The target is EEF1A lysine methyltransferase 4.

Target sequence: MNGTLEIPKDNSRYSDVAYWDARYRQEATYDWLVPYENYAFLLRKHVRQSDRILMLGCGNSPLSELMFRDGFRNVENIDYSAVVIDNMASHCDHCSQMKWHVMDATQLHFPDSSFDVVIEKATLDAMMVRERDPWNLSEATQLQVDLVLREVSRVLRDGGRFVSITFSQPHFRGPLYAKPDFRWSLETHEFGENFHYFYYLMTKGQTLRPEAVFTYRPPVVRRRSHPSRSSESEGEDFLLKISTS

Starting nanobody, numbered sequentially along its chain: EVQLLESGGGEVQPGGSLRLSCAASGFTEDVFFKSWYRQAPGKQREWVSTITFDGGTNYAESVKGRFTISRDNAKNTLYLQMSSLRAEDTAVYYCATATDLRGRPTDVSAYNYWGQGTLVTVKP

Co-folded model of the target and the binder:
Amino acid sequence: MNGTLEIPKDNSRYSDVAYWDARYRQEATYDWLVPYENYAFLLRKHVRQSDRILMLGCGNSPLSELMFRDGFRNVENIDYSAVVIDNMASHCDHCSQMKWHVMDATQLHFPDSSFDVVIEKATLDAMMVRERDPWNLSEATQLQVDLVLREVSRVLRDGGRFVSITFSQPHFRGPLYAKPDFRWSLETHEFGENFHYFYYLMTKGQTLRPEAVFTYRPPVVRRRSHPSRSSESEGEDFLLKISTS
Amino acid sequence: EVQLLESGGGEVQPGGSLRLSCAASGFTEDVFFKSWYRQAPGKQREWVSTITFDGGTNYAESVKGRFTISRDNAKNTLYLQMSSLRAEDTAVYYCATATDLRGRPTDVSAYNYWGQGTLVTVKP
């Protein structure tokens, strides 16, 4: 008999929440993708113990607790599943400095420039599970990811860092991160022995180097009932000019 | 019903080549990892290779440079091209898929669907 893992429905946001809520009722903690000890050396280089840290899409991962034990005490965790937030807050009761919030990553309820570091591990991968062409993401997925990254950039202070840990290759992730609008640099670090993982580091306020800028094809934006506003036309033209293909 | 069916196993001389196929059906959502595992007599099932949804390929140290994982998404088929085969490659080969990110891709526990296996024998 195989496992009874539930296959997500094709209904977008509601089906995703229902799937994750059901899974989180069955599991206490789960070490997603790769254990902390495999990349902790990179986090120690880029994250200070005094930093205010946002864990984006925390799930039931032990990552925040392991970081807490490693001296990173000022961690705020968000996920859109109330089930997982309640479970993890109870599980980590001994880490009373950590905060747990039910929150949509596309609309963060934090002030501008309020975090030193934002970390995600496998959250963006989960958002892209329906993509079959890594060279041509669907318009809906591009918009969703773009909304998350705009919010991450907004809440990071100047000199703050976004860390993204994934299995996804630079040719796929580079175009998502390396956009001038986010006003951050992009560094790629590879780790792992036989299965290679990637640690992407974006530092707000640093210049995005030209060789890191990938071909970006923005989603087509169509406006209905157009009020006469030249600034919106200029914005639309700007996006089209960024697309160089 | 999700089904994975391996084929292409057989007997081969040392230094020879074989191509394994894994036909997949019944999936309603995308798959994060598609992997080959193998189990030699008296040994535990071991990871051989993984292709990720974005086309990244990863190999166990023992097969690097000799095995190539690939896929045909139109046919829902995963392949393992094996060359320079050695006696220690003798095993039942399994394909496996992961529909979530429940662990390390090199651990059997990360995979929620498995095929029945196909036998590869490399003659001494």
């Amino acid at each position: 008999m195989n496992g009874t893992l539930e296959i997500p429905k094709d209904n977008s946001r509601y089906s995703d929440v229902a799937y994750w809520d059901a899974r989180y009722r069955q599991e206490a903690t789960y070490d997603w993708l790769v254990p902390y000890e495999n990349y902790a050396f990179l986090l120690r280089k880029h994250v200070r113990q005094s930093d205010r840290i946002l864990m984006l899409g925390c799930g039931n991962s032990p990552l925040s607790e392991l970081m807490f034990r490693d001296g990173f005490r000022n961690v705020e965790n968000i996920d859109y599943s109330a089930v997982v937030i309640d479970n993890m807050a109870s599980h980590c009761d001994h880490c009373s400095q950590m905060k747990w919030h039910v929150m949509d990553a596309t609309q963060l309820h934090f002030p501008d420039s309020s975090f030193d570091v934002v970390i995600e591990k496998a959250t963006l991968d989960a958002m892209m599970v329906r993509e079959r062409d890594p060279w041509n993401l669907s318009e809906a997925t591009q918009l969703q990811v773009d909304l998350v990254l705009r919010e991450v950039s907004r809440v990071l202070r100047d000199g703050g860092r976004f860390v993204s840990i994934t299995f996804s290759q630079p040719h796929f992730r580079g175009p998502l991160y390396a956009k001038p609008d986010f006003r951050w640099s992009l560094e790629t670090h590879e780790f792992g022995e036989n299965f290679h993982y990637f640690y992407y580091l974006m530092t707000k306020g640093q210049t995005l180097r030209p060789e890191a800028v990938f071909t970006y094809r923005p989603p087509v934006v169509r406006r209905r009932s157009h009020p006469s506003r030249s600034s919106e036309s200029e914005g639309e033209d700007f996006l089209l000019k960024i697309s160089t293909s | 019903e999700v089904q994975l069916l391996e084929s292409g196993g057989g007997e081969v001389q040392p230094g020879g080549s074989l191509r394994l196929s894994c036909a997949a059906s019944g999936f309603t959502e995308d798959v994060f990892f598609k992997s080959w595992y193998r189990q030699a007599p008296g040994k535990q099932r071991e990871w051989v290779s993984t292709i990720t949804f974005d086309g990244g390929t990863n190999y166990a140290e023992s097969v690097k440079g000799r095995f190539t994982i690939s896929r045909d998404n139109a046919k829902n088929t995963l392949y393992l091209q094996m060359s320079s085969l050695r006696a220690e490659d003798t095993a039942v080969y399994y394909c496996a898929t992961a529909t979530d990110l429940r662990g390390r891709p090199t651990d059997v526990s990360a995979y929620n669907y498995w095929g029945q296996g196909t036998l590869v024998t490399v003659k001494p």

All structures and binding effects described here are computed predictions rather than measurements.

## Mutant 1: positions 50 and 52

The first mutant has isoleucine in place of Thr50 and phenylalanine in place of Thr52, in the binder's CDR2. Both threonines touch target Phe195, and Thr52 also meets Phe167. Our model suggests that the pair severely hinders recognition, so the starting design remains the incumbent, the best so far. No reliable complex emerges. The larger side chains may crowd the target's rings, but neither can be blamed individually.

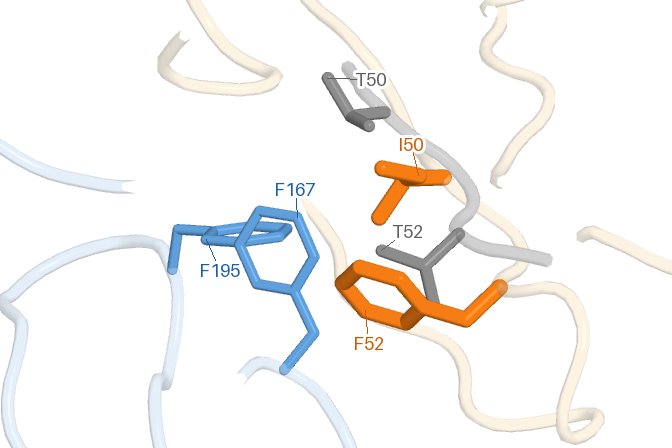
Isoleucine in place of Thr50 and phenylalanine in place of Thr52, with old side chains gray, new ones orange, and target Phe167 and Phe195 blue. The close-ups each come from a single predicted structure, whose polar contacts are dashed; the text counts only contacts that most of the models share.

## Mutant 2: positions 56 and 102

Asparagine in place of Gly56, which grazes target Gln169, accompanies serine in place of Arg102. This CDR3 arginine forms a salt bridge with target Glu27, packs and hydrogen-bonds with Tyr30, and lies near the like-charged Arg23. Predicted binding trails far behind the incumbent's, and the binder's placement is uncertain. Either the loss of arginine's contacts or the loss of glycine's flexibility could be responsible.

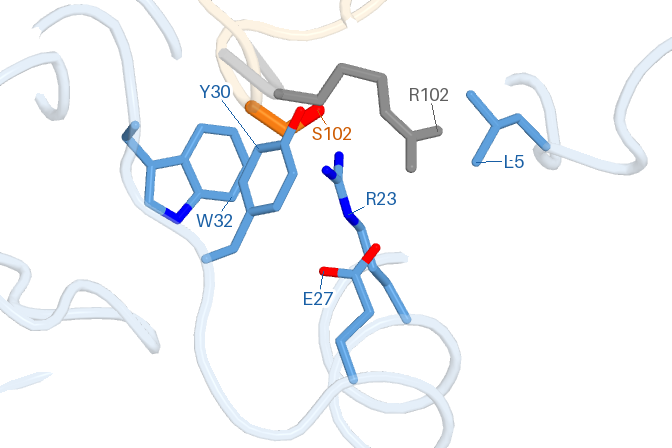
Serine in place of Arg102, overlaid on the earlier pose, near target Arg23, Glu27 and Tyr30.

## Mutant 3: position 53

Aspartate in place of Phe53 removes a CDR2 ring that rests against target Glu131 and Phe172. Introducing it is expected to lower binding sharply. The model finds no dependable arrangement, plausibly because aromatic packing gives way to a negative charge beside a target glutamate.

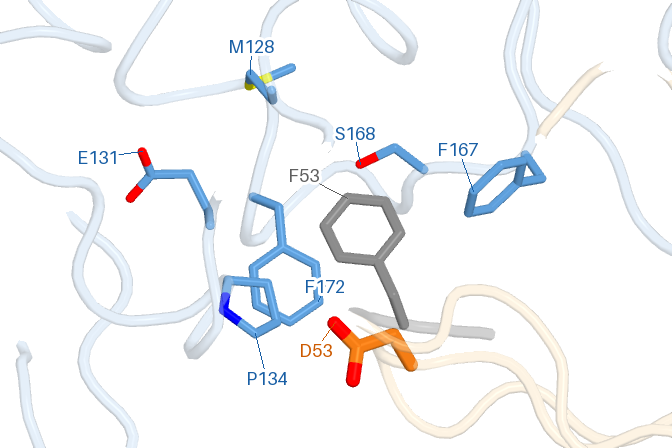
Aspartate in place of Phe53, near target Glu131 and Phe172.

## Mutant 4: positions 59 and 101

This mutant has aspartate in place of Tyr59, which skims target Asn194, and tyrosine in place of Leu101, a CDR3 residue nestled among target Trp32, Ala122, Asp125 and Phe167. Our model suggests that the combination greatly hinders recognition. No trustworthy structure results. Tyrosine may be too large for the leucine's niche, although its effect is not isolated.

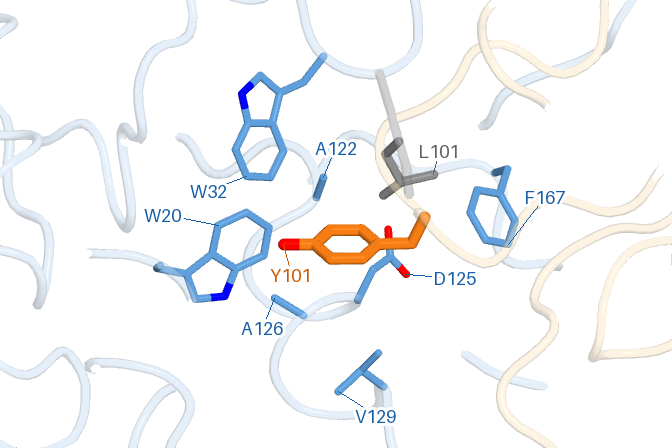
Tyrosine in place of Leu101, among target Trp32, Ala122, Asp125 and Phe167.

## Mutant 5: positions 54 and 104

Asparagine in place of Asp54 comes with proline in place of Arg104. In CDR2, Asp54 touches target Pro134, Ser168 and Phe172 and hydrogen-bonds to the Gln169 backbone; in CDR3, Arg104 leans on target Pro35. Computed binding falls far short of the incumbent's. The new contacts cannot be assigned, but asparagine may accept the hydrogen bond less well, or proline may distort CDR3.

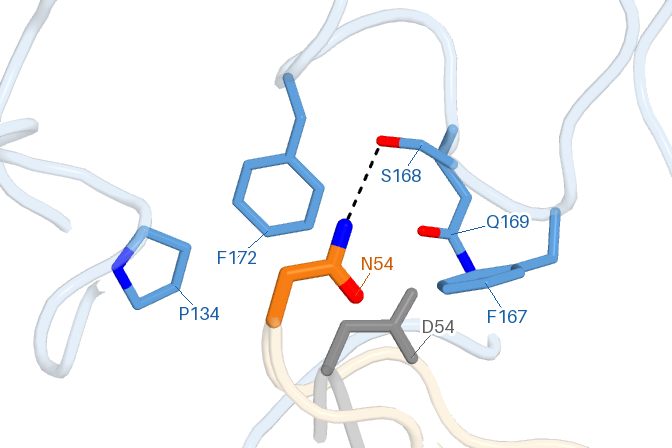
Asparagine in place of Asp54, near target Ser168, Gln169 and Phe172.

## Mutant 6: positions 30 and 104

Here proline in place of Asp30 joins methionine in place of Arg104, the neighbor of target Pro35. In CDR1, Asp30 touches target Val129 and Arg130, hydrogen-bonds to the Glu131 backbone and forms a salt bridge with Arg132. Introducing the pair is predicted to raise binding, and this mutant becomes the incumbent.

Pro30 keeps only the packing against Val129 and Arg130, while Met104 still meets Pro35. The binder shifts, bringing Phe53 against target Asp125 and Asp100 against target Trp32, and Leu101 gains a main-chain hydrogen bond with target Leu33. These gains may outweigh the lost polar contacts, though the credit cannot be divided between the mutations.

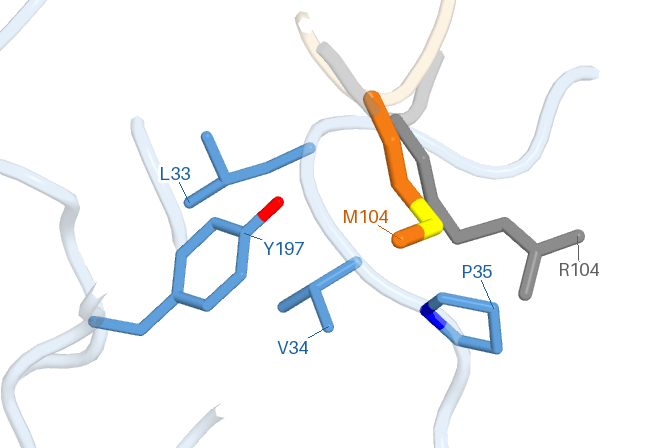
Methionine in place of Arg104, near target Val34, Pro35 and Tyr197.

## Mutant 7: position 53

Tyrosine in place of Phe53 adds a hydroxyl to a ring now lying against target Asp125, Met128, Val129 and Phe167. Our model suggests that this enhances recognition, and the mutation is carried forward. Tyr53 preserves the packing and hydrogen-bonds to Asp125, while a shift brings binder Met104 against target Val34. Tyrosine probably suits this patch because its ring covers nonpolar surface and its hydroxyl partners the carboxylate.

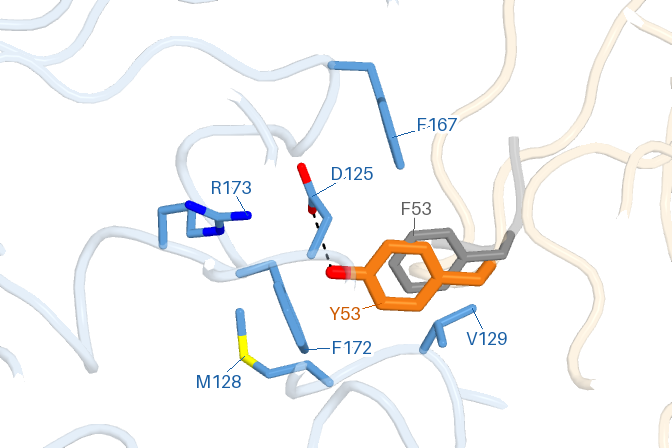
Tyrosine in place of Phe53, with target Asp125, Met128, Val129 and Phe167.

## Mutant 8: positions 34 and 112

This mutant has threonine in place of both Lys34 in CDR1 and Asn112 in CDR3, neither of which consistently touches the target. Its predicted binding surpasses the incumbent's, and both mutations are kept.

The threonines likewise make no lasting contact. As the binder resettles, Leu101 packs against target Leu33 and Met104 against target Tyr197, while Glu61 loses a backbone hydrogen bond to target Asn194 and Asp100 its salt bridge to target Arg23. Either mutation may act indirectly, through loop shape.

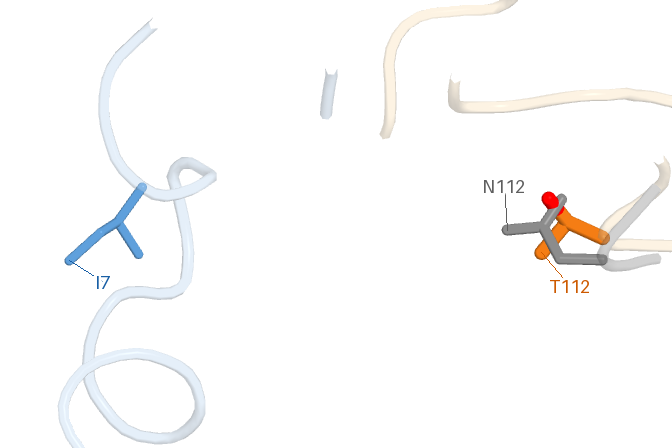
Threonine in place of Asn112, with target Ile7.

## Mutant 9: positions 52 and 58

Aspartate stands in place of both Thr52 and Asn58 in CDR2. Thr52 spans target Phe167 and Phe195, while Asn58 touches Phe195 and hydrogen-bonds to the His196 backbone. Introducing the two acids is expected to lower binding greatly. Asp58 adds contacts with His196, but Asp52 loses Phe195 and binder Met104 leaves target Pro35. Burying charge against aromatic rings probably costs more than the added contacts repay.

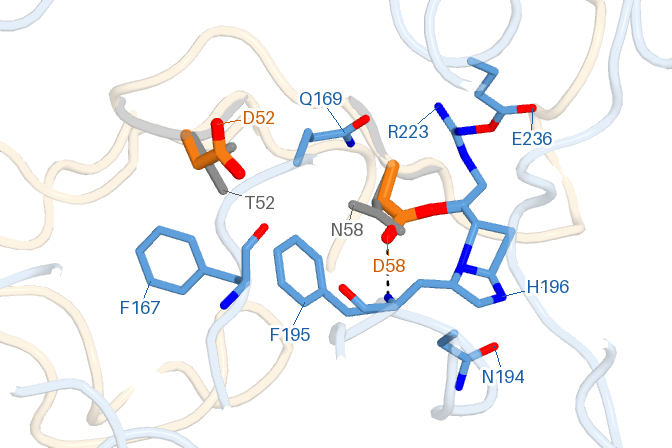
Aspartate in place of Thr52 and Asn58, with the old binder overlaid on the new pose, near target Phe167, Phe195 and His196.

## Mutant 10: position 53

Phenylalanine in place of Tyr53 removes the hydroxyl that bonds to target Asp125. Our model suggests that this reversion hinders recognition. The ring keeps the same packing partners without the hydrogen bond, supporting the inference that the hydroxyl itself contributes.

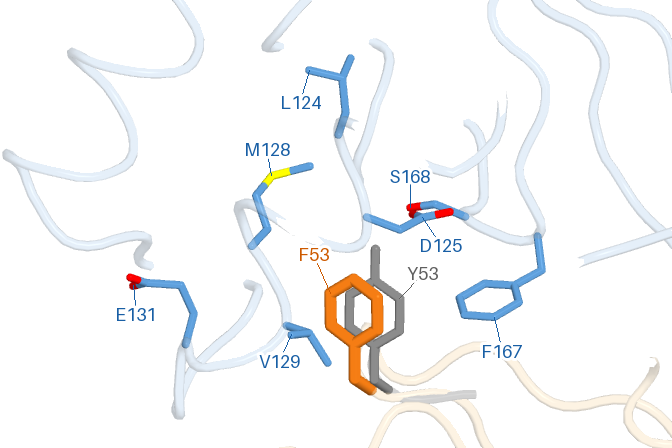
Phenylalanine in place of Tyr53, with target Asp125, Met128, Val129 and Phe167.

## Mutant 11: position 99

Methionine in place of Thr99 alters a CDR3 residue with no persistent target partner. Modelled binding trails the incumbent's. The binder moves, but Met99 finds no partner either, so the contacts leave the decline unexplained.

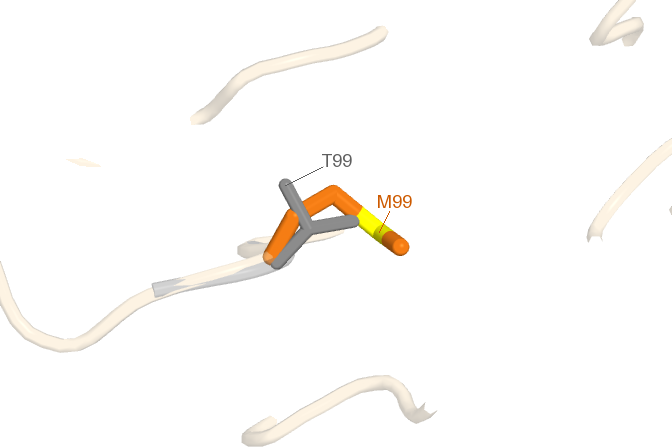
Methionine in place of Thr99, with the old binder overlaid on the new pose.

## Mutant 12: position 52

Tryptophan in place of Thr52 puts a double ring where threonine meets target Phe167 and Phe195. Introducing it is predicted to lower binding steeply. Trp52 retains only Phe167, and binder Phe33, Trp47 and Thr50 lose target Phe167, Asn194 and Phe195, respectively. Although binder Asn73 and Thr106 gain contacts, the added bulk appears to pry this region apart.

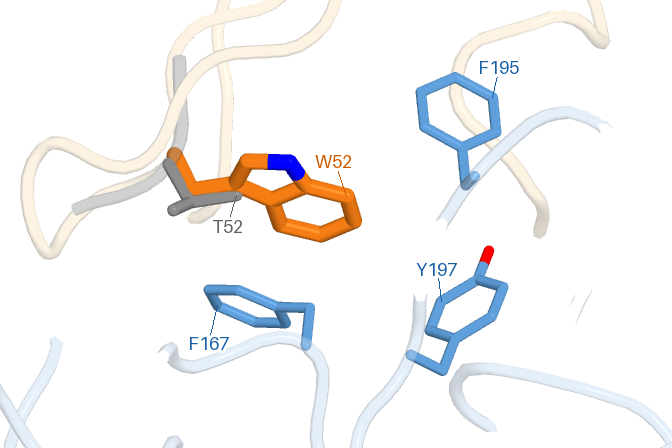
Tryptophan in place of Thr52, near target Phe167, Phe195 and Tyr197.

## Mutant 13: position 53

Tryptophan in place of Tyr53 enlarges the residue that bonds to target Asp125 and packs against it, Met128, Val129 and Phe167. Our model suggests that the mutation hinders recognition. Trp53 still hydrogen-bonds to Asp125 but no longer packs against it, reaching target Pro134 and Phe172 instead. A close fit seems to matter more here than a wider reach.

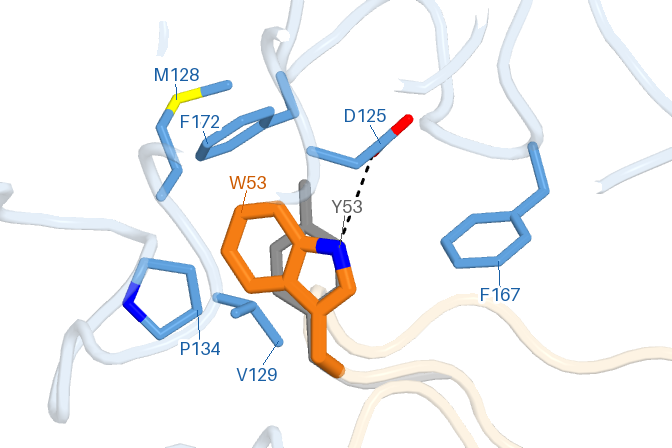
Tryptophan in place of Tyr53, with the old binder overlaid on the new pose, near target Asp125, Pro134 and Phe172.

## Mutant 14: position 32

Tyrosine in place of Phe32 modifies a CDR1 ring lying on target Asp125, Ala126 and Val129. Predicted binding resembles that of the incumbent, which is retained. Tyr32 covers the same helical surface, so its hydroxyl appears merely tolerated. Elsewhere, the hydrogen bond to target Ser168 passes from binder Asp54 to Tyr53, and binder Asp100 regains its salt bridge with target Arg23.

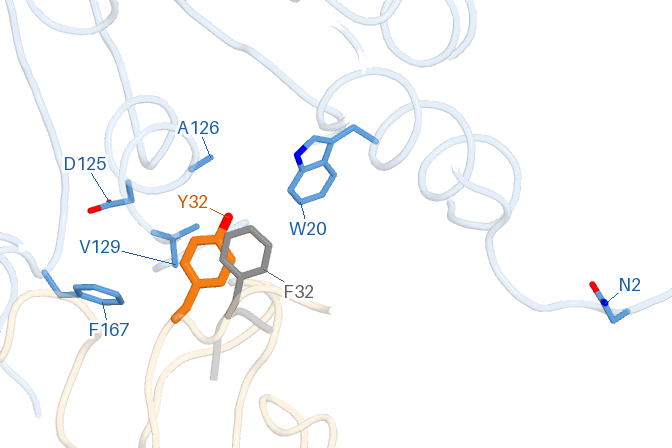
Tyrosine in place of Phe32, with target Asp125, Ala126 and Val129.

## Mutant 15: position 32

Threonine in place of Phe32 puts a small side chain where the ring covers target Asp125, Ala126 and Val129. Introducing it is expected to lower binding. Thr32 reaches only Val129, and binder Met104 loses target Tyr197. Binder Leu101 moves against Asp125 and Ala126 but apparently cannot replace a broad aromatic face.

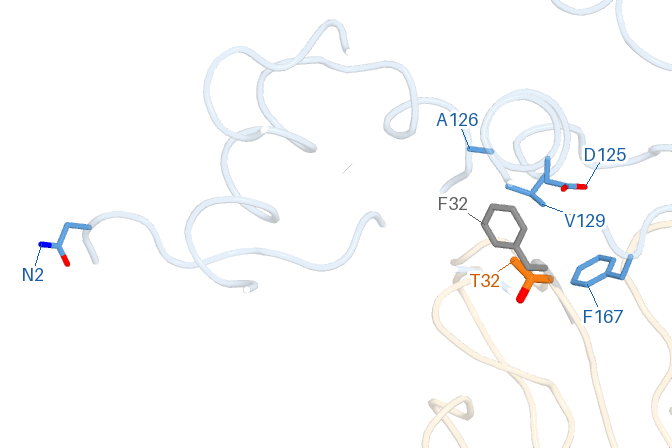
Threonine in place of Phe32, with target Asp125, Ala126 and Val129.

## Mutant 16: positions 54 and 59

Glycine in place of Asp54 accompanies isoleucine in place of Tyr59, which only brushes target Asn194. Asp54 touches target Phe172 and hydrogen-bonds to Ser168 and the Gln169 backbone. Our model suggests that the pair severely hinders recognition. Gly54 scarcely reaches the target, Ile59 has no stable partner, and binder Thr52 loses target Phe195. The missing hydrogen bonds are a likely cause, although Ile59 may contribute.

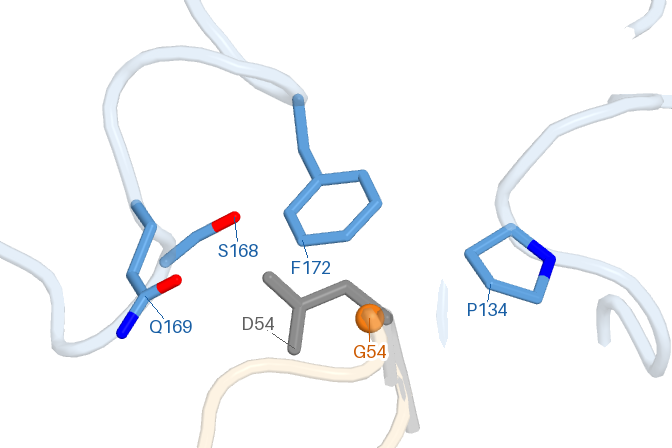
Glycine in place of Asp54, near target Ser168, Gln169 and Phe172.

## Mutant 17: positions 56 and 105

Tryptophan in place of Gly56, in CDR2 beside target Gln169, comes with leucine in place of Pro105, a CDR3 residue resting on target Phe195. Computed binding falls far below the incumbent's, and the model yields no convincing complex. Crowding or altered loop shape at either site could account for this.

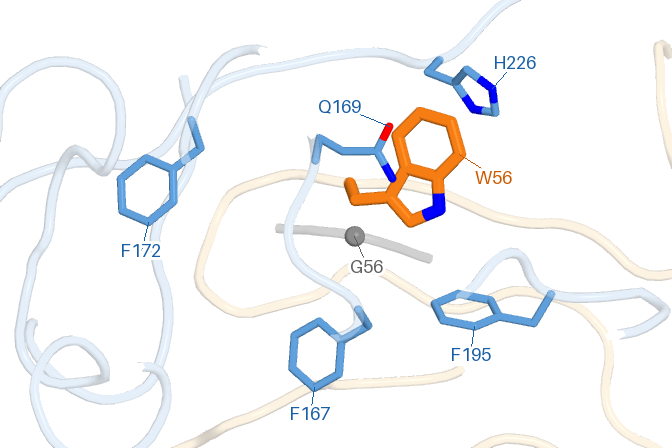
Tryptophan in place of Gly56, near target Gln169, Phe172 and Phe195.

## What the predictions favor

The best design is mutant 8, which is predicted to bind far better than the starting nanobody. It carries proline in place of Asp30, threonine in place of Lys34 and Asn112, tyrosine in place of Phe53, and methionine in place of Arg104.

Final sequence: EVQLLESGGGEVQPGGSLRLSCAASGFTEPVFFTSWYRQAPGKQREWVSTITYDGGTNYAESVKGRFTISRDNAKNTLYLQMSSLRAEDTAVYYCATATDLRGMPTDVSAYTYWGQGTLVTVKP

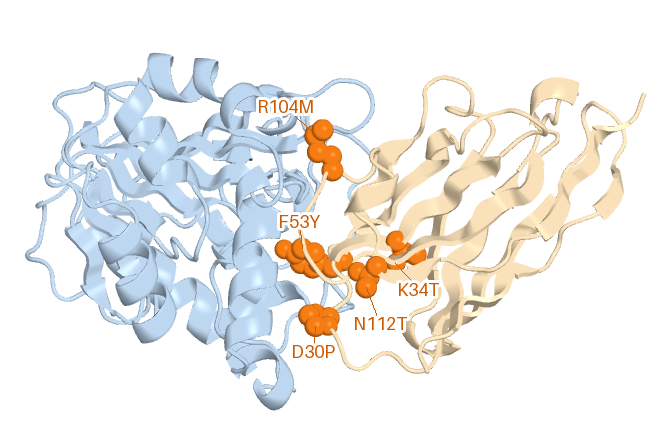
The final complex, with the target pale blue, the binder pale orange and the mutated side chains as orange spheres.

Against the target helix bearing Asp125 and Val129, the predictions favor aromatic binder residues: phenylalanine or tyrosine at 32, and at 53 a tyrosine that both packs and donates a hydrogen bond. Beside target Phe167 and Phe195, they favor keeping the binder's compact, uncharged Thr50, Thr52 and Asn58, with Asp54 bonding to target Ser168 and Gln169. In CDR3, nonpolar Leu101, Met104 and Pro105 cover the target's Trp32 to Pro35 loop, Phe195 and Tyr197. Binder Pro30 with Met104, and Thr34 with Thr112, are supported only as pairs.

The predictions disfavor great bulk at binder position 52, aspartate or tryptophan at 53, threonine at 32 and methionine at 99. They also caution against acids at 52 and 58 and against replacing Asp54, Gly56, Tyr59, Leu101, Arg102 or Pro105, although that evidence comes entirely from double mutants.